# Editing a minibinder against a bacterial YCII-related domain-containing protein

The target is a bacterial YCII-related domain-containing protein.

Target sequence: MRVMVIVKATADSEAGLMPAPDLVAAMGRFNEDLAAAGLLLAGEGVQPSSKGVRIAFDGPARSLAQGPFFPSEDLLAGFWLWQVKDLDEAVAWARRCPNPMPGPSVIEIRPLYEEADFA

Starting binder sequence: SLREKAKELYDEVVREMEENNMPYLLKMLRTYFKPAGGDEILFGDDGGVTEEELQKAYDFLQVMYEAAREVKEAREAAAQ

A model of the two together, with the target as the first chain:
Amino acid sequence: MRVMVIVKATADSEAGLMPAPDLVAAMGRFNEDLAAAGLLLAGEGVQPSSKGVRIAFDGPARSLAQGPFFPSEDLLAGFWLWQVKDLDEAVAWARRCPNPMPGPSVIEIRPLYEEADFA
Amino acid sequence: SLREKAKELYDEVVREMEENNMPYLLKMLRTYFKPAGGDEILFGDDGGVTEEELQKAYDFLQVMYEAAREVKEAREAAAQ
Repeated sequence: MRVMVIVKATADSEAGLMPAPDLVAAMGRFNEDLAAAGLLLAGEGVQPSSKGVRIAFDGPARSLAQGPFFPSEDLLAGFWLWQVKDLDEAVAWARRCPNPMPGPSVIEIRPLYEEADFA
Repeated sequence: SLREKAKELYDEVVREMEENNMPYLLKMLRTYFKPAGGDEILFGDDGGVTEEELQKAYDFLQVMYEAAREVKEAREAAAQ
């Protein structure tokens, strides 16, 4: 099964604070471990929402909102796609991840739809 | 000089990551070293570059070099 693994944003990441070198290194080592295990399909850091836009749909209406957006905990700072056996494997790997933020943070794991889910 | 030491370390870190197939560490280095001013400090116009800026670039490279060495050691241990 595939999962999206979401690093949730924080006030610091939304403020554009750059990660310290130790955090960069720890995350790089973790990505190398994921790749060596054959699980890593994709992974990217995402810029603060001040760089982003939203397009709101309401019937025929299309309205544009320029970031920043709030609250930070509803946003992402990064993501992965992993190929895993089941959700328990994804949770086990996520528990091995160093804290991706300088303070308290959250990783959210969301299973992707697969063809078998539509049978 | 500190600048020459940092340039030599940059080349060594990149070589270690490339030779040992560490594309995700290399991506992290290339993605975040530039925002810290690293490329300009090492390879740009050397006018106005401070000792503090050079030391930060050097320290960043040392941290990344240690990370590459740790990955290599972990892979060697797993291969036994």

All structures and binding effects here are computational predictions, not experimental measurements.

## 1. Y24F and K56E

With Y24F and K56E, predicted binding is about unchanged relative to the parent sequence, the best design so far, so neither edit is kept. Like tyrosine, the binder's F24 rests against target N31, E32, A35 and L40 and keeps a backbone hydrogen bond to E32, suggesting that the hydroxyl is dispensable. Binder position 56 makes no lasting target contact with either charge.

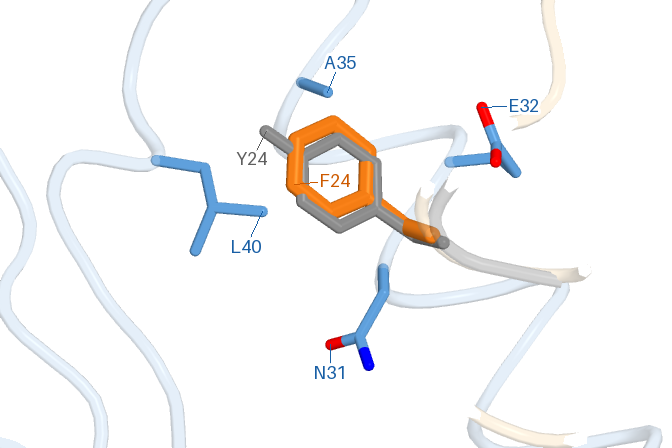
Y24F, with the old side chain in gray, the new one in orange, and target N31, E32, A35 and L40 in blue. Each close-up shows one of several predicted models, with close polar atoms joined by dashes; the discussion ignores those that don't recur across predictions.

## 2. P23K and M64K

It would seem that P23K and M64K leave predicted affinity far lower, and the variant cannot be placed reliably on the target. In the parent sequence, P23 only grazes target E32, while M64 lies against target V24 and A25. A charged lysine probably suits that nonpolar patch poorly, though losing the proline may also matter.

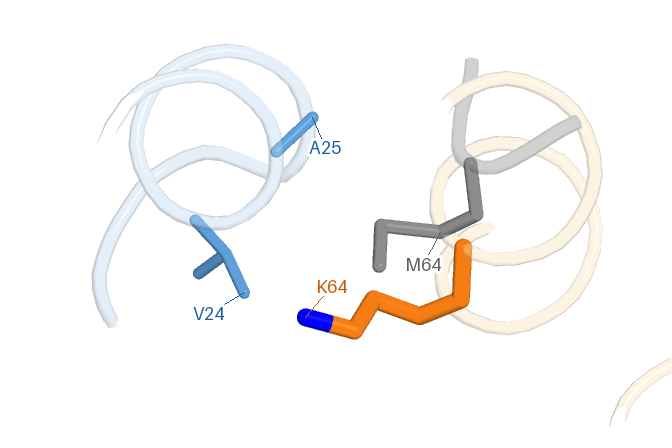
M64K beside target V24 and A25.

## 3. Y24I and F60L

As a result of Y24I and F60L, much predicted affinity is lost, and no dependable bound structure emerges. The binder's Y24 normally covers target N31, E32, A35 and L40, and its F60 meets target P21 and V24. Both replacements are hydrophobic, so ring size or shape may matter at one or both sites.

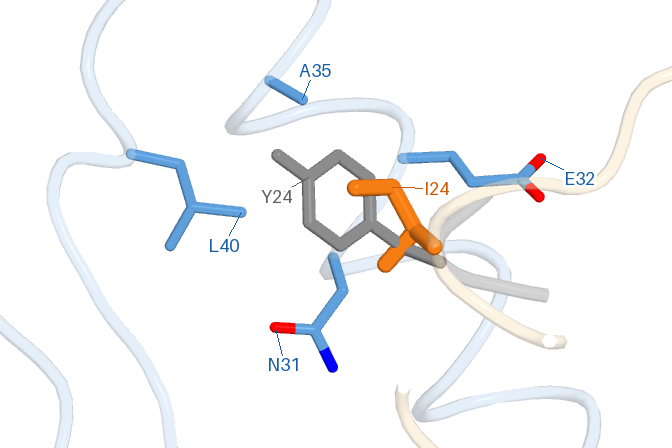
Y24I with target N31, E32, A35 and L40.

## 4. L25N and K27T

With L25N and K27T, computed binding is greatly weakened relative to the parent sequence, and the binder's placement becomes uncertain. Before the edits, its L25 contacts target G28 and E32, while its K27 forms a salt bridge with target E44 and a hydrogen bond to the G43 backbone. Asparagine offers less nonpolar surface, and threonine lacks lysine's reach and charge; either could explain the loss.

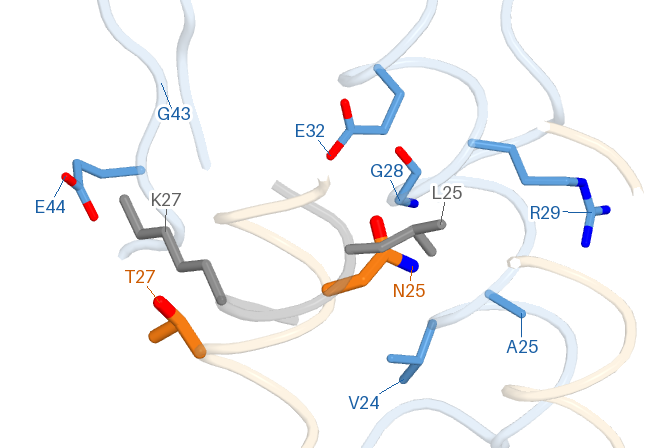
L25N and K27T overlaid on the parent's pose, near target residues including G28, E32, G43 and E44.

## 5. P23Q, Y32M, F60R and E70G

It would seem that P23Q, Y32M, F60R and E70G leave modelled affinity far lower, with no trustworthy complex. The edits remove the binder's Y32 ring from target M18, P19 and V24, put a charge where F60 meets target P21 and V24, and eliminate the acid that pairs with target R29. Their effects cannot be separated from each other or from that of P23Q.

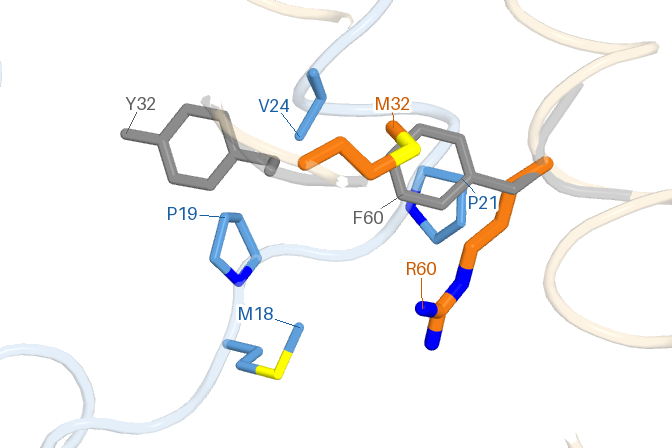
Y32M and F60R with target M18, P19, P21 and V24.

## 6. L25G and E70D

As a result of L25G and E70D, expected affinity drops steeply, and the bound arrangement is unresolved. Glycine removes the binder side chain lying over target G28 and E32, and may loosen helix 2. Aspartate keeps the charge that pairs with target R29 but shortens its reach, which could also contribute.

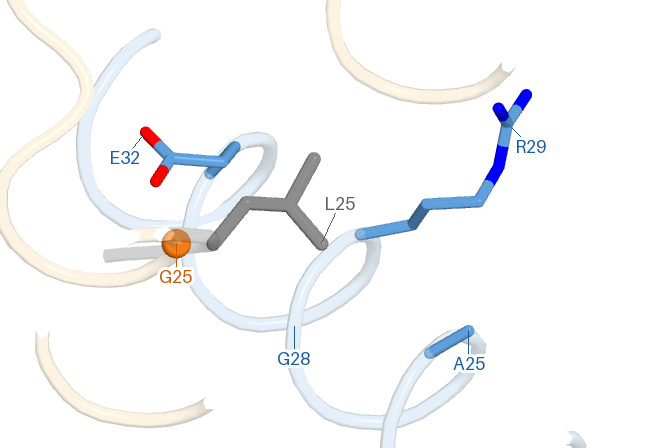
L25G with target A25, G28, R29 and E32.

## 7. M22A, Y24F, L25M and E70K

With M22A, Y24F, L25M and E70K, predicted binding is much weaker than for the parent sequence, and no convincing fit is found. Y24F is tolerated in variant 1, which points toward the other edits. Binder M22 and L25 both normally touch target E32, while E70K turns a salt bridge with target R29 into a possible repulsion.

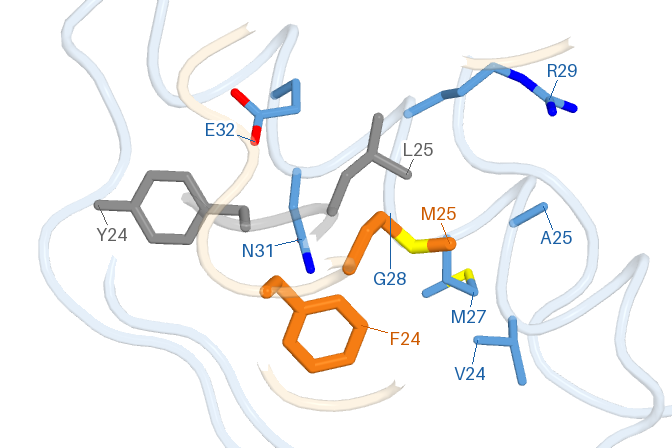
Y24F and L25M superimposed on the parent's pose, near target residues including G28, N31 and E32.

## 8. M22F, L25A, M64L and E70F

It would seem that M22F, L25A, M64L and E70F leave computed affinity far lower, without a reliable binding geometry. The edits reshape side chains facing target V24, A25, G28 and E32, and remove the charge paired with target R29. Every variant so far that replaces binder L25 fares badly, although none changes it alone.

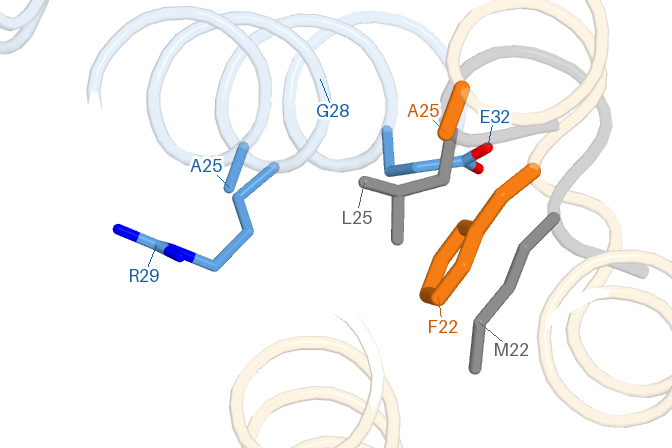
L25A and M22F laid onto the parent's pose, with target A25, G28, R29 and E32.

## 9. M28Y and F60V

As a result of M28Y and F60V, a great deal of predicted affinity is lost. The binder's Y28 keeps methionine's contacts with target V24 and G28, reaches target M27 and hydrogen-bonds to target N31. However, its smaller V60 retains target P21 but not V24, its Y32 loses target P19, and its E70 no longer nestles against target R29. The new contacts apparently do not repay these losses.

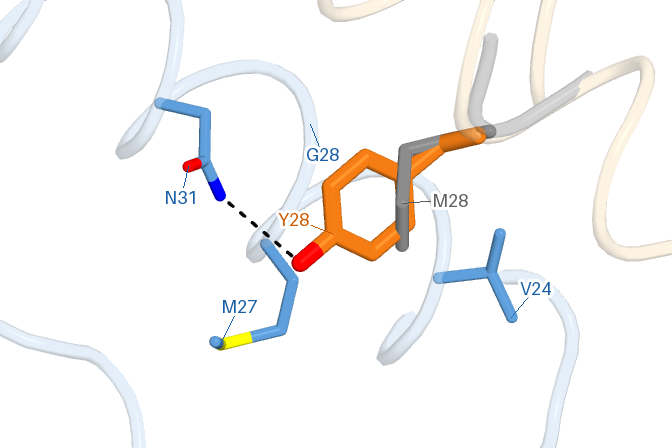
M28Y with target V24, M27, G28 and N31.

## 10. M22L

With M22L, predicted binding is improved, and this variant replaces the starting design as the parent sequence. In a binder loop, leucine leans on target E32 just as methionine does, while binder E70 loses its close packing with target R29 but keeps the salt bridge. The contacts do not explain the gain; perhaps the less flexible leucine is easier to hold in place.

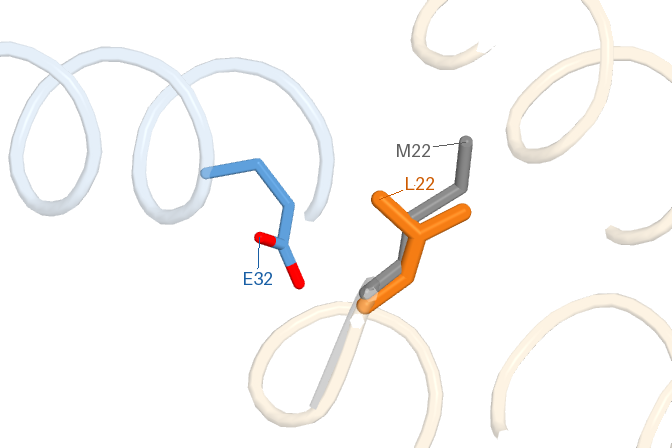
M22L beside target E32.

## 11. L22E

It would seem that L22E leaves predicted affinity far lower, so leucine stays. The variant has no well-defined position on the target. The edit puts a negative charge where leucine touches the negatively charged target E32, making repulsion and lost nonpolar contact likely causes.

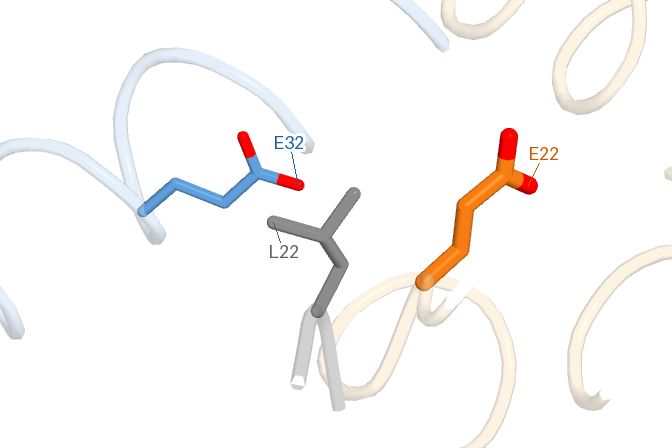
L22E beside target E32.

## 12. S1G, M28S, P35M and E51D

As a result of S1G, M28S, P35M and E51D, modelled affinity is gained, and all four edits join the parent sequence. Binder M28 sits against target V24, M27 and G28, whereas serine only brushes V24 and G28. Binder M35 contacts target M18, as the proline does, and binder positions 1 and 51 have no persistent target contact before or after.

Serine might relieve crowding, or removing proline might steady helix 2, but no edit can be credited alone.

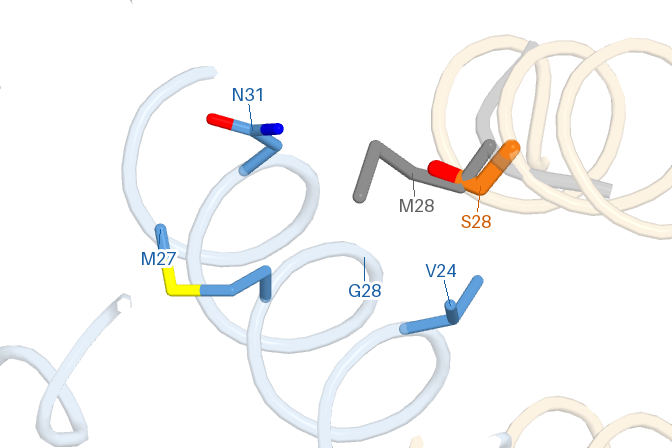
M28S with target V24, M27, G28 and N31.

## 13. Y32R, A36F, M64Q and E70D

With Y32R, A36F, M64Q and E70D, expected binding is greatly weakened relative to the parent sequence. The binder's R32 keeps target P19 and V24 but loses M18, although its F36 now engages that methionine and its M35 reaches target P19. Binder Q64 still meets target A25 but exchanges contact with V24 for a hydrogen bond to the P21 backbone. Binder D70 preserves the salt bridge with target R29.

Placing polar side chains against a largely nonpolar surface plausibly costs more than the added contacts return.

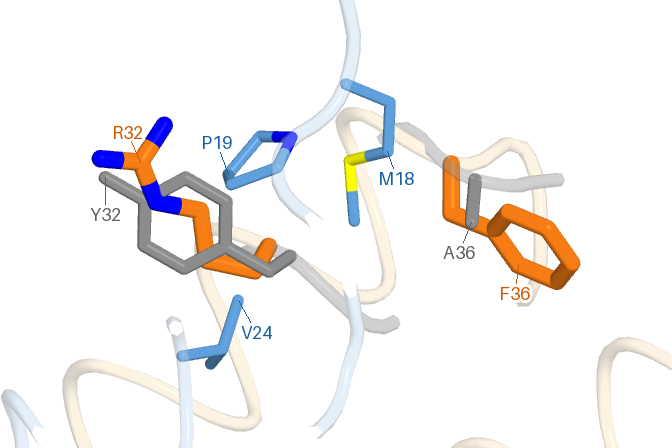
Y32R and A36F with target M18, P19 and V24.

## 14. K56A

It would seem that K56A leaves computed affinity about where it was, and the edit is not kept. Neither lysine nor alanine at this binder position steadily contacts the target, consistent with the tolerance of glutamate in variant 1.

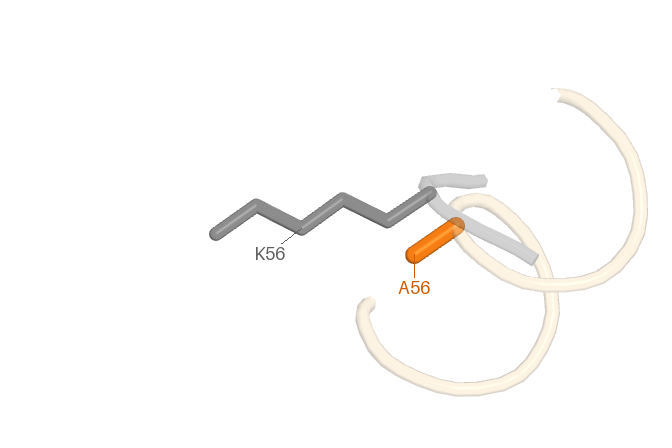
K56A, with no target residue close enough to draw.

## 15. R15K

As a result of R15K, predicted affinity is neither appreciably gained nor lost, and the parent sequence stands. The edit preserves a positive charge on binder helix 1, where neither side chain makes lasting contact with the target.

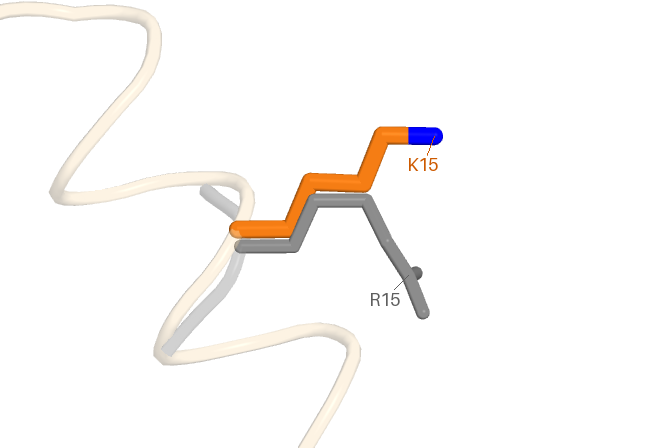
R15K, with no target residue near enough to show.

## 16. G38Y and A57V

With G38Y and A57V, predicted binding is improved relative to the parent sequence, and both edits are kept. Neither binder position holds a steady target contact before or after, but binder Y32 gains a hydrogen bond to the backbone of target P19. One or both larger side chains may act indirectly, by adjusting the binder's own packing.

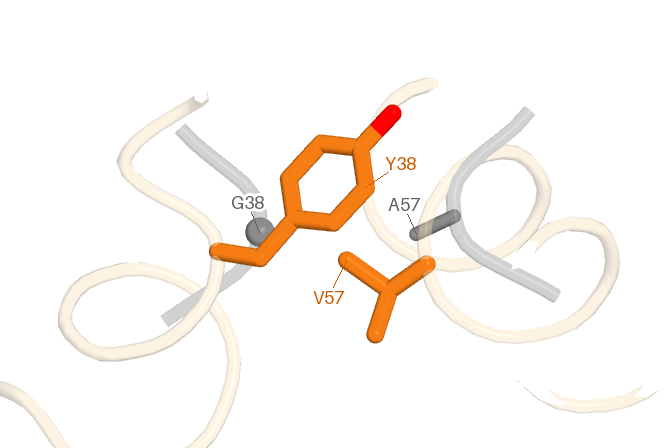
G38Y and A57V, with no target residue close enough to appear.

## The final design

Variant 16 is the best overall, with far better predicted binding than the start. It carries S1G, M22L, M28S, P35M, G38Y, E51D and A57V.

Final binder sequence: GLREKAKELYDEVVREMEENNLPYLLKSLRTYFKMAGYDEILFGDDGGVTDEELQKVYDFLQVMYEAAREVKEAREAAAQ

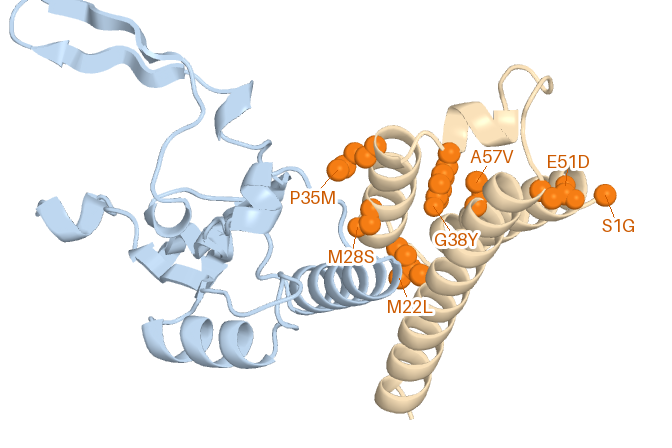
The final complex, with the target in pale blue, the binder in pale orange, and side chains that differ from the start as orange spheres.

## What this target wants from a binder

The predictions favor hydrophobic cover for target M18, P19, P21, V24 and A25. Binder helices 2 and 4 supply it through aromatic Y32 and F60 and nonpolar M35, V63, M64 and A67. Around target E32, they favor leucine at binder position 22 and, on less direct evidence, an aromatic ring at 24 and leucine at 25. A small side chain appears sufficient at binder position 28.

Complementary charges complete the modelled interface: binder K27, E70 and R75 pair with target E44, R29 and E32, respectively. Binder positions 15 and 56 tolerate the replacements tried.

The clearest thing to avoid is glutamate at binder position 22. Variants with combined edits also argue against polar or charged side chains at binder positions 32, 60 and 64, against smaller aliphatic ones at 24, 25 and 60, and against breaking the salt bridges at 27 and 70.